# Reading a Strand and a Greasy Groove: Binder Changes Against an SCP2 Domain

## The site

The target is an SCP2 domain-containing protein from a Thermoleophilia bacterium. Its site poses a mixed problem. One strand, R107 to D111, offers backbone for pairing but carries arginines and an aspartate. Beside it lie greasy residues (I101, L102, L112, P113), with polar S104 at one edge and R117 at another. A binder must satisfy both characters at once.

The binder is a 66-residue miniprotein that meets this site with strand 2 and helix 1. Each mutant below is made from the incumbent, the best design so far. Structures and outcomes alike are computed, not measured, and whether any of these designs really binds is unknown.

Target sequence: MSVTFASQEWADSLAVQLRGDAQVRTESVTWIFGPIVVAIDADPEHGLEATAIRIDVFEGDVQGVELIPADSADRLPFVVGGSLARWKSVFAGQLAIGDGILQSRLRVRGDLPTLTRHRALLDAVARVGASIETTWQDELVDAATAG

Starting binder, the first incumbent: HHRRFRIRRVRAVKENGEEFIFTRKEPAELDDFDEEELEILEFAEELLSNLREDGFEVEEKFEDVN

In silico complex, binder last:
């Protein structure tokens, strides 16, 4: 069953998949630095308000994944942000998160050595997110146009 | 033998409001960088170069660790 990107149902699916993934567990054993946030830009043309997904992980344990208001991400220590199109590329396996940051396609807030040391964790999260059968907001048929 | 450290804070902002904010704890003396610290420096330098090419205005600040 397909779920809409950046919905609570999508976040719930991510939580289940992250918890079941051995690589996520292995690569997060050393992660003690607080939540990792996926910030998603507003896309008004496709009915998407700015929002964020908070991933709570500590020492190999994915404690929760929660959709949060975009403003709640402003003070969190590790945030990777980008447009719907950029996140779609990430979760299609076409853009690694580290490369997205390096190429200024994804924004970053946080301690750079910590993120660099945990690049494999970020890659694992992206791979797991790519396993979710996703309905993307930019692929929805415009009812006004069709009608 | 103690290596002194500082925190480099980078804020890069584009006219449209896009913003990168990242930090890096690093040795205060250039000769004190180990191999991993040099690799992180190289990544950070490439990122800053790409940000400047893409029109970001970059500000760097330093804070003492002690």
């Amino acid at each position: 069953m397909s779920v809409t990107f950046a919905s609570q149902e999508w976040a719930d699916s991510l939580a289940v998949q992250l918890r079941g993934d051995a690589q996520v567990r292995t690569e997060s054993v050393t992660w003690i630095f607080g939540p990792i946030v996926v910030a998603i830009d507003a896309d008004p043309e496709h009915g998407l308000e700015a929002t964020a997904i908070r991933i709570d992980v500590f020492e190999g344990d994915v404690q929760g994944v929660e959709l949060i208001p975009a403003d709640s991400a402003d003070r969190l220590p590790f945030v990777v942000g980008g447009s719907l199109a950029r996140w779609k590329s990430v979760f299609a396996g076409q853009l690694a998160i580290g490369d997205g940051i390096l190429q200024s396609r994804l924004r970053v807030r946080g301690d750079l050595p910590t993120l660099t040391r945990h690049r494999a964790l970020l890659d694992a999260v992206a791979r797991v997110g790519a396993s979710i059968e996703t309905t993307w907001q930019d692929e929805l048929v415009d009812a006004a146009t069709a009608g | 033998h103690h290596r002194r450290f500082r925190i480099r804070r980078v804020r890069a902002v584009k006219e449209n409001g896009e913003e990168f904010i990242f930090t890096r704890k690093e040795p205060a003396e250039l000769d004190d960088f180990d191999e991993e610290e040099l690799e992180i420096l190289e990544f950070a330098e490439e990122l800053l170069s790409n940000l400047r090419e893409d029109g970001f205005e970059v500000e760097e600040k330093f804070e003492d660790v002690n």

## The helix near S104 and the strand near R107

Consider L51F. Does it raise, lower, or preserve predicted binding to the target? Lowers it, by a large predicted margin. L51, on the binder's helix 1, only grazes the target's S104. With F51 the model finds no dependable placement for the binder. The larger aromatic ring may simply be too bulky here. The incumbent stays.

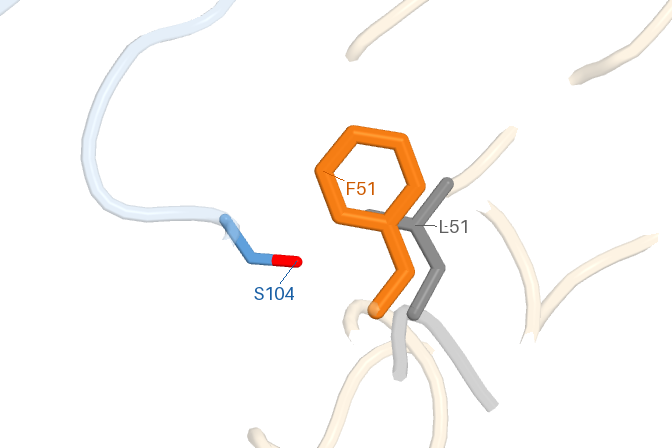
L51F beside target residue S104, with the old side chain in gray, the new one in orange and the target in blue. The close-ups each come from a single predicted structure, whose polar contacts are dashed; the discussion ignores those that don't recur across predictions.

Is predicted binding better after E19Q and N50Y together, or not? Not; it is predicted to be much worse. On strand 2, E19 makes only slight contact with the target's R107, while on helix 1 the side chain of N50 hydrogen-bonds to the backbone of L102. The double mutant has no reliable pose. Losing the N50 bond is a plausible cause, but the pair cannot be separated here. Neither change is kept.

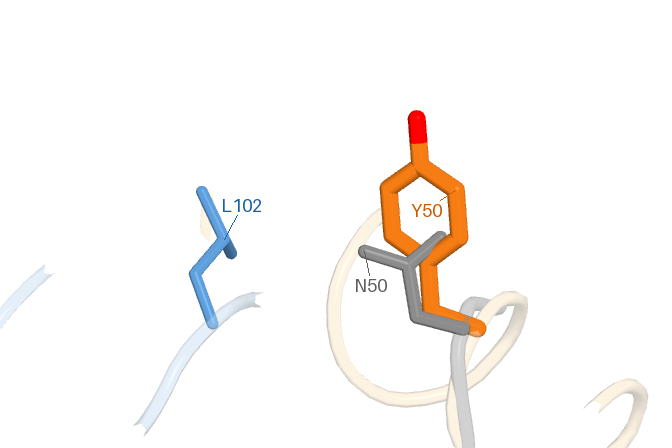
N50Y laid onto the earlier design's pose, with target residue L102.

Would ordering E18W give a better binder than the incumbent? No, a worse one, by prediction. E18, on strand 2, lies against the target's R107. W18 reaches more of the target, touching R105, L106 and R107, yet loses ground. Perhaps an acidic side chain suits this arginine-rich stretch better than a neutral aromatic one. E18 stays.

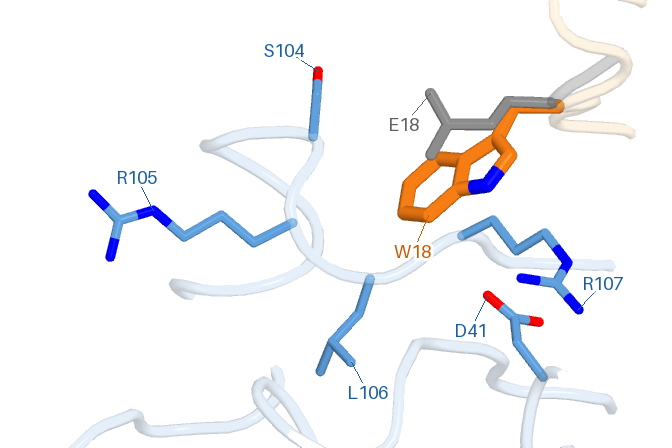
E18W with target residues D41, S104, R105, L106 and R107.

## The strand pairing and the L112 patch

Is the variant with I21F and F22L a stronger binder? No, it is predicted to be a much weaker one. I21's backbone pairs with the target's V108 and G110 while its side chain lies on R109; its neighbor F22 covers L112. With both changed, the predicted pose is no longer trustworthy. The contacts do not say which change is to blame, and neither is adopted.

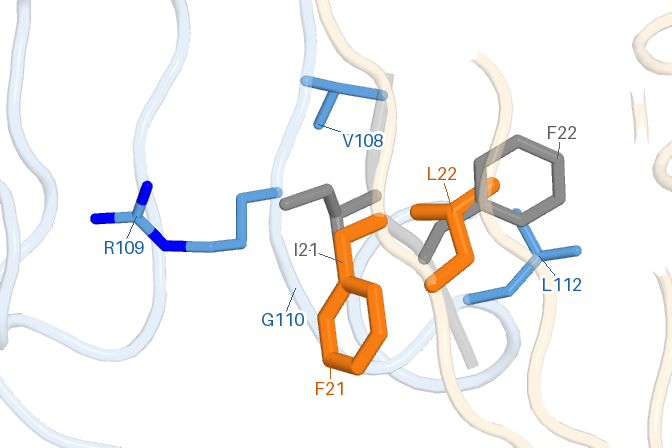
I21F and F22L with target residues V108, R109, G110 and L112.

My supervisor asked me to check this one: is the F22I version a better binder than the incumbent? Yes, it is the better binder by prediction. F22 rests on the target's L112; I22 reaches both V108 and L112. A compact aliphatic side chain probably suits these two aliphatic neighbors. I22 is carried forward into the new incumbent.

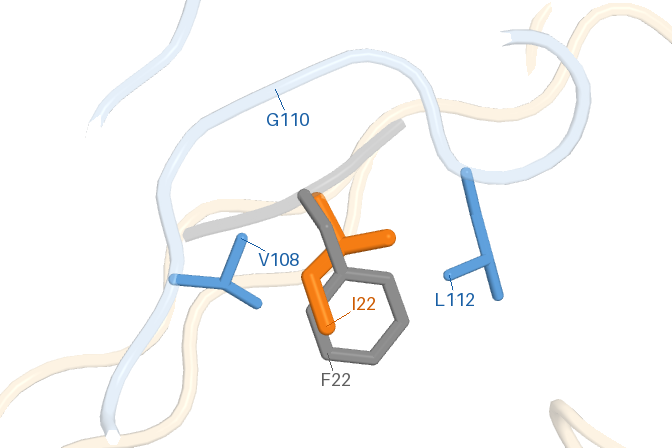
F22I with target residues V108, G110 and L112.

Tell me whether L51I leaves the binder binding better or worse than the incumbent. Worse, in the prediction. I51 grazes S104 just as L51 did. Elsewhere, E18 gains a salt bridge with the target's R107 but also comes close to the target's D41, another acid. That like-charge approach may offset the gain, though the contacts leave the result only partly explained. L51 stays.

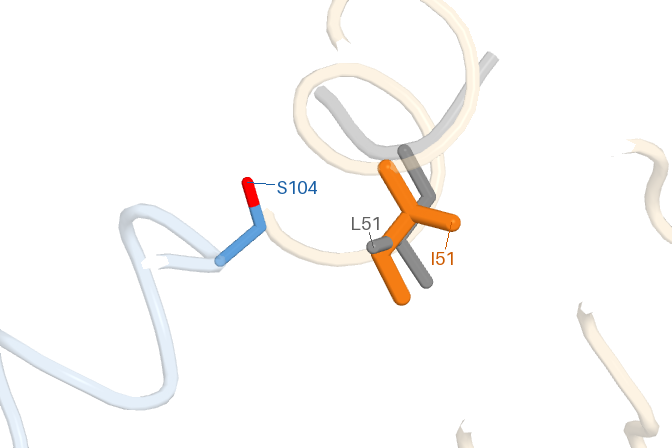
L51I with target residue S104.

Consider A44L. Does it raise, lower, or preserve predicted binding? Lowers it, and by a lot, according to the model. A44, on helix 1, has only a light touch on the target's L112. L44 covers that residue properly, and I40 joins it there, but T23 loses its hydrogen bond to D111. That loss may matter, though the greasy contact itself looks favorable. The incumbent keeps A44.

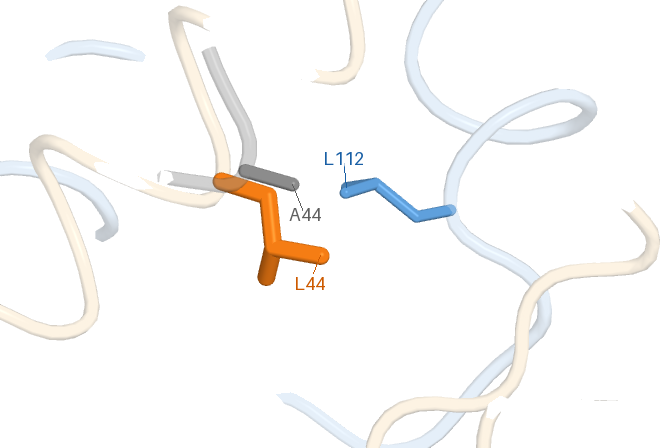
A44L with target residue L112.

## Along helix 1 and the end of the strand

Is predicted binding better after N50M, or not? Not; it is far worse in the prediction. The N50 side chain hydrogen-bonds to the backbone of the target's L102. Methionine cannot replace that bond, and the model no longer offers a firm pose. Here the change stands alone, so the loss belongs to position 50. N50 stays.

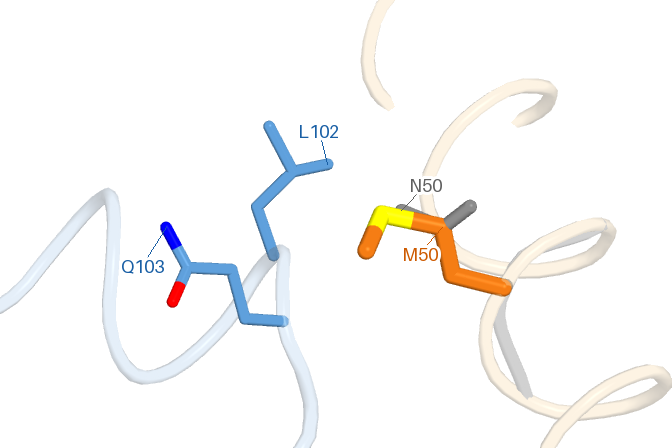
N50M laid onto the earlier design's pose, with target residues L102 and Q103.

Would ordering E19L with I40F give a better binder than the incumbent? No, a much worse binder is expected. E19 lightly touches the target's R107 and V108; I40 sits against P113 and T116. The double mutant gives no pose worth trusting. A larger ring at position 40 may fit poorly, but the loss of E19's charge could contribute too. Both changes are dropped.

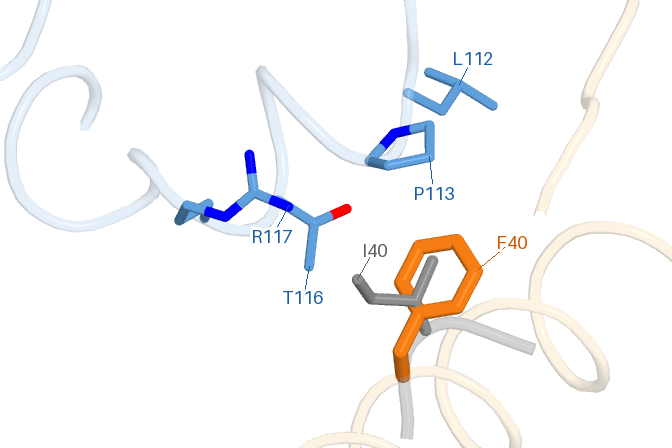
I40F with target residues L112, P113, T116 and R117.

Is the L51K variant a stronger binder? No, it is predicted to be far weaker. L51 has only its slight contact with S104 to lose, yet K51 leaves the complex without a settled pose. A long, charged side chain may be poorly accommodated where a neutral, greasy one sat. L51 stays.

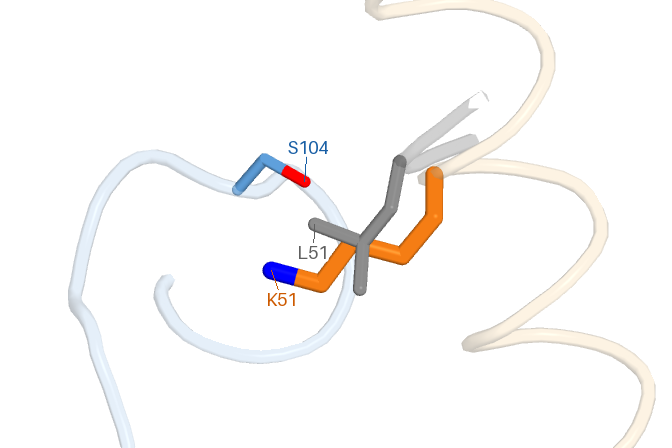
L51K with target residue S104.

Another check for my supervisor: is the version with T23S and R24M a better binder than the incumbent? Yes, the better binder by prediction. S23 keeps the backbone pairing with the target's G110 and L112 but lacks T23's hydrogen bond to D111. R24 touches L112 and P113; M24 touches P113 alone. An uncharged, greasy side chain may suit that proline better, though the two changes arrive together. Both are carried forward.

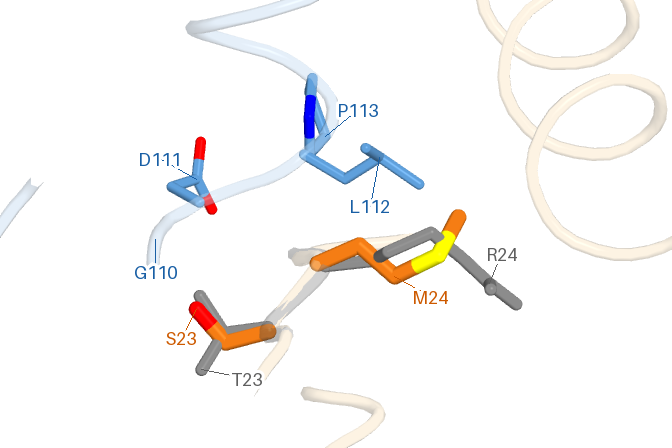
T23S and R24M with target residues G110, D111, L112 and P113.

Tell me whether A44L, now tried beside S23 and M24, leaves the binder binding better or worse than the incumbent. Better, the model predicts. L44 again covers the target's L112 and I40 again joins it, but this time S23 gains a hydrogen bond to D111. Greasy contact on L112 now comes without that polar loss, which may be why the same change fares differently. L44 is carried forward.

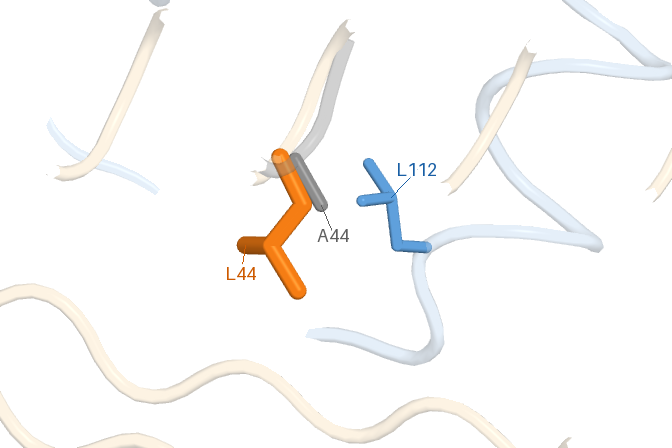
A44L, in the later background, with target residue L112.

## The polar contacts at D111 and S104

Consider S23T. Does it raise, lower, or preserve predicted binding? Preserves it, near enough, in the model. T23 keeps every contact S23 had: backbone pairing with the target's G110 and L112, and the hydrogen bond to D111. Both side chains carry a hydroxyl, which likely makes them interchangeable here. It also hints that R24M mattered more in the earlier pair, though the background has since changed. The incumbent keeps S23.

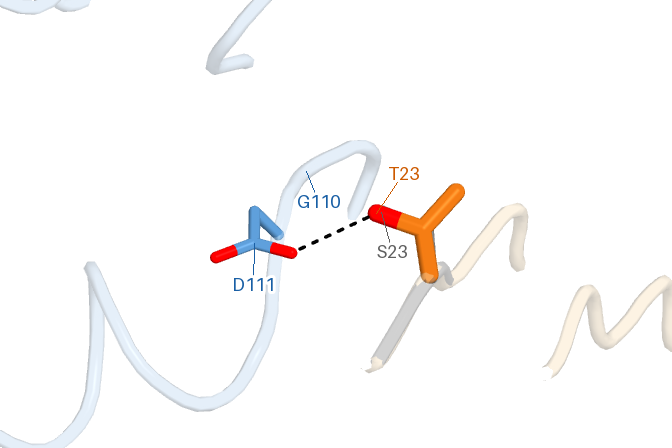
S23T with target residues G110 and D111.

Is predicted binding better after D54S, or not? Not better; about unchanged in the prediction. D54, toward the end of helix 1, hydrogen-bonds to the target's S104. S54 merely brushes it, and L51 loses its packing there as well. These contacts at the edge of the site seem to contribute little. D54 stays.

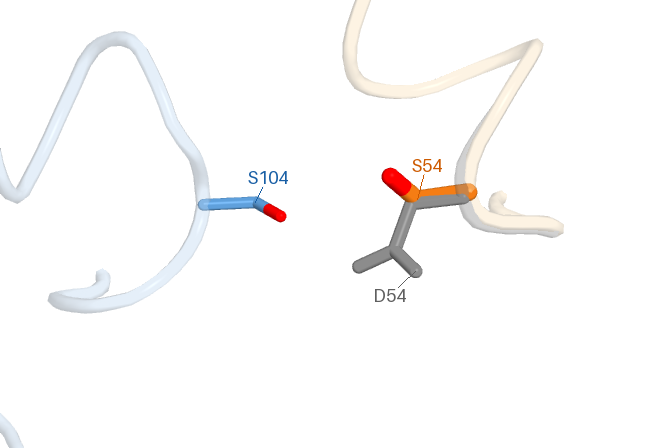
D54S with target residue S104.

## The greasy face of helix 1 and its edge

Would ordering L47I give a better binder than the incumbent? No, an equivalent one, by prediction. L47 lies against the target's I101 and L102; I47 covers L102 and L112 instead, while F20 and L51 lose their packing on S104. One aliphatic side chain replaces another of equal size, which probably explains the tie. L47 stays.

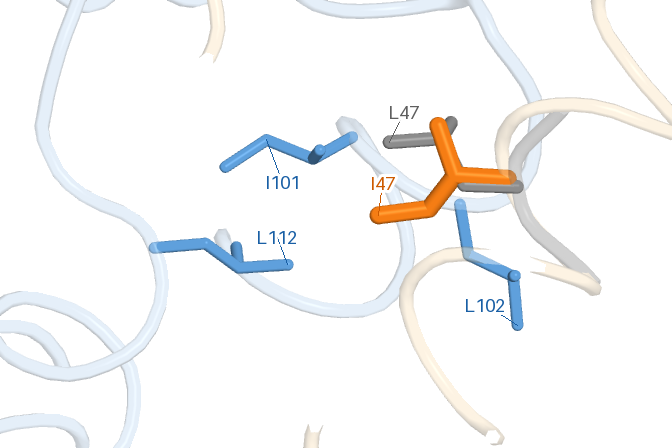
L47I with target residues I101, L102 and L112.

Is the variant with L47P and N50G a stronger binder? No, it is predicted to be much weaker. It gives up L47's cover of I101 and L102 and N50's hydrogen bond to the backbone of L102, and no credible pose remains. Proline and glycine both tend to disturb helices, so the helix itself may suffer. The shares cannot be divided, and both changes are rejected.

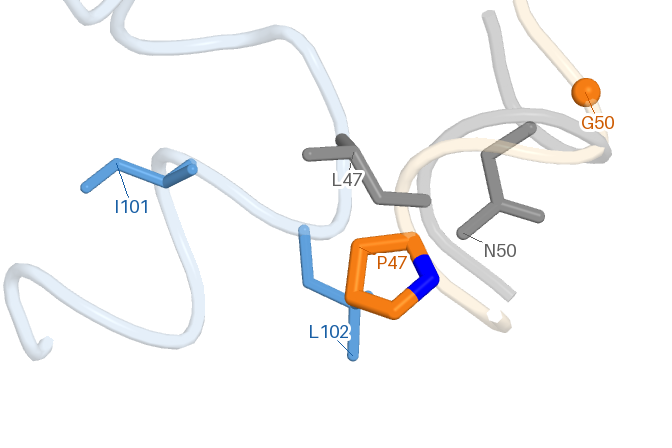
L47P and N50G laid onto the earlier design's pose, with target residues I101 and L102.

One more for my supervisor: is the L47R version a better binder than the incumbent? No, a far poorer one by prediction. R47 would put a positive charge where L47 meets greasy I101 and L102, and the model cannot place the mutant with any certainty. Charge in a greasy patch is the likely problem. L47 stays.

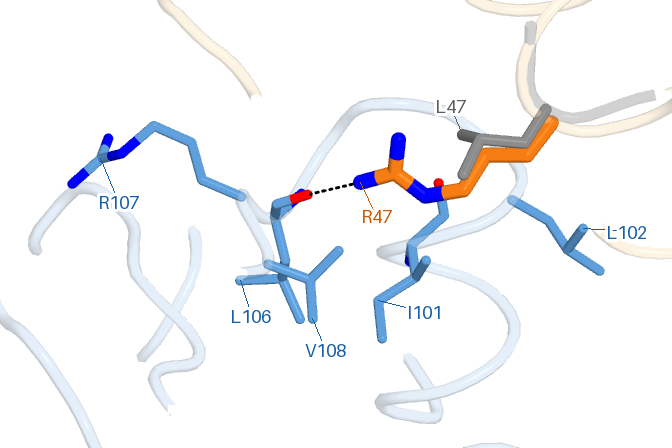
L47R with target residues I101, L102, L106, R107 and V108.

Tell me whether L44F leaves the binder binding better or worse than the incumbent. Much worse, in the prediction. F44 still covers the target's L112, but I40 loses its contact there and L51 lets go of S104. The bulkier ring probably crowds its neighbors. L44 stays.

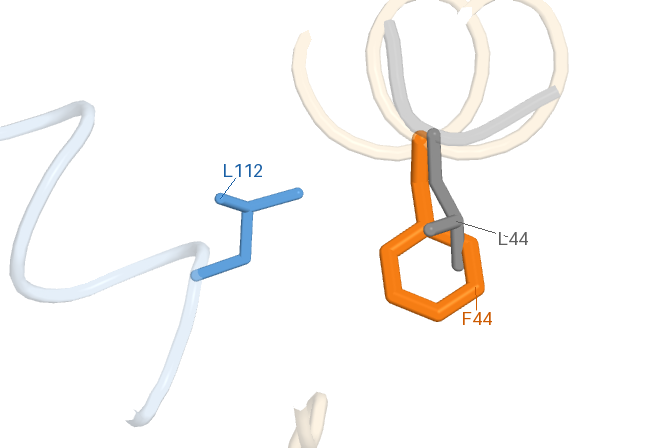
L44F with target residue L112.

Consider E36Q. Does it raise, lower, or preserve predicted binding? Preserves it, roughly, in the model. E36, early in helix 1, forms a salt bridge with the target's R117. Q36 has no charge to offer and holds no lasting contact, yet little changes, so this salt bridge seems to add little. The incumbent keeps E36.

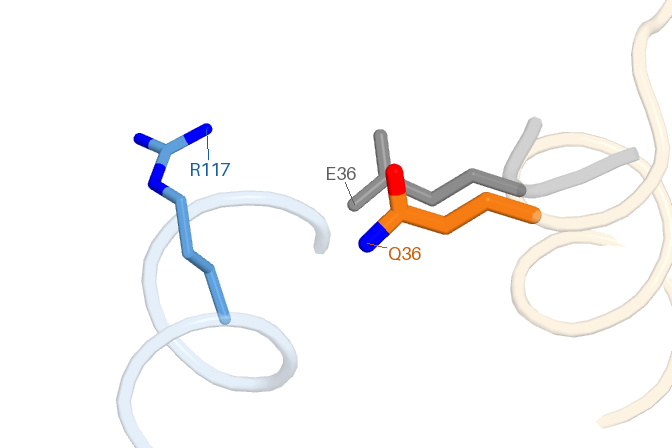
E36Q with target residue R117.

## The finished complex

The overall best is therefore the incumbent carrying F22I, T23S, R24M and A44L, predicted to bind far better than the starting design.

Final binder: HHRRFRIRRVRAVKENGEEFIISMKEPAELDDFDEEELEILEFLEELLSNLREDGFEVEEKFEDVN

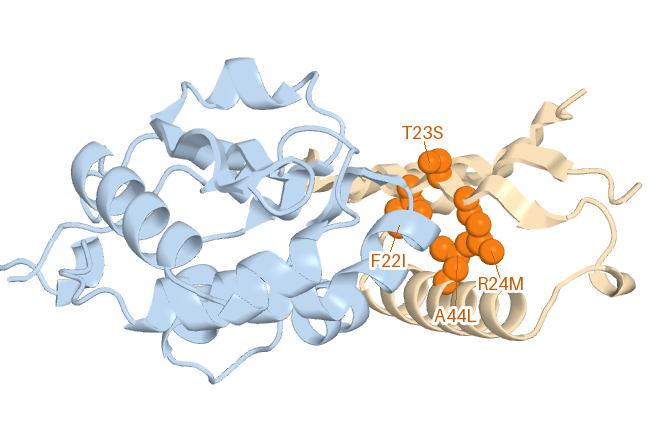
The whole final complex, target pale blue and binder pale orange, with the side chains that differ from the start as orange spheres.

## What this target wants from a binder

The predictions favor a strand that pairs with the target's V108, G110 and L112 through its backbone, with isoleucine at position 22 over V108 and L112. Serine and threonine serve equally at 23. Methionine at 24 is a reasonable choice against P113, though it was tested only together with T23S.

On the helix, they favor aliphatic side chains facing the greasy patch: leucine or isoleucine at 47, and leucine at 44, but only in the background with S23 and M24. Phenylalanine at 44 and arginine at 47 are best avoided. Asparagine at 50 looks important for its bond to the backbone of L102. Leucine at 51 outdoes phenylalanine, isoleucine and lysine, although its own contact is small.

Near R107, glutamate at 18 is favored over tryptophan, even though tryptophan touches more. The polar contacts of E36 with R117 and D54 with S104 look dispensable. Positions 19, 21 and 40 were changed only in pairs, so their individual preferences remain open.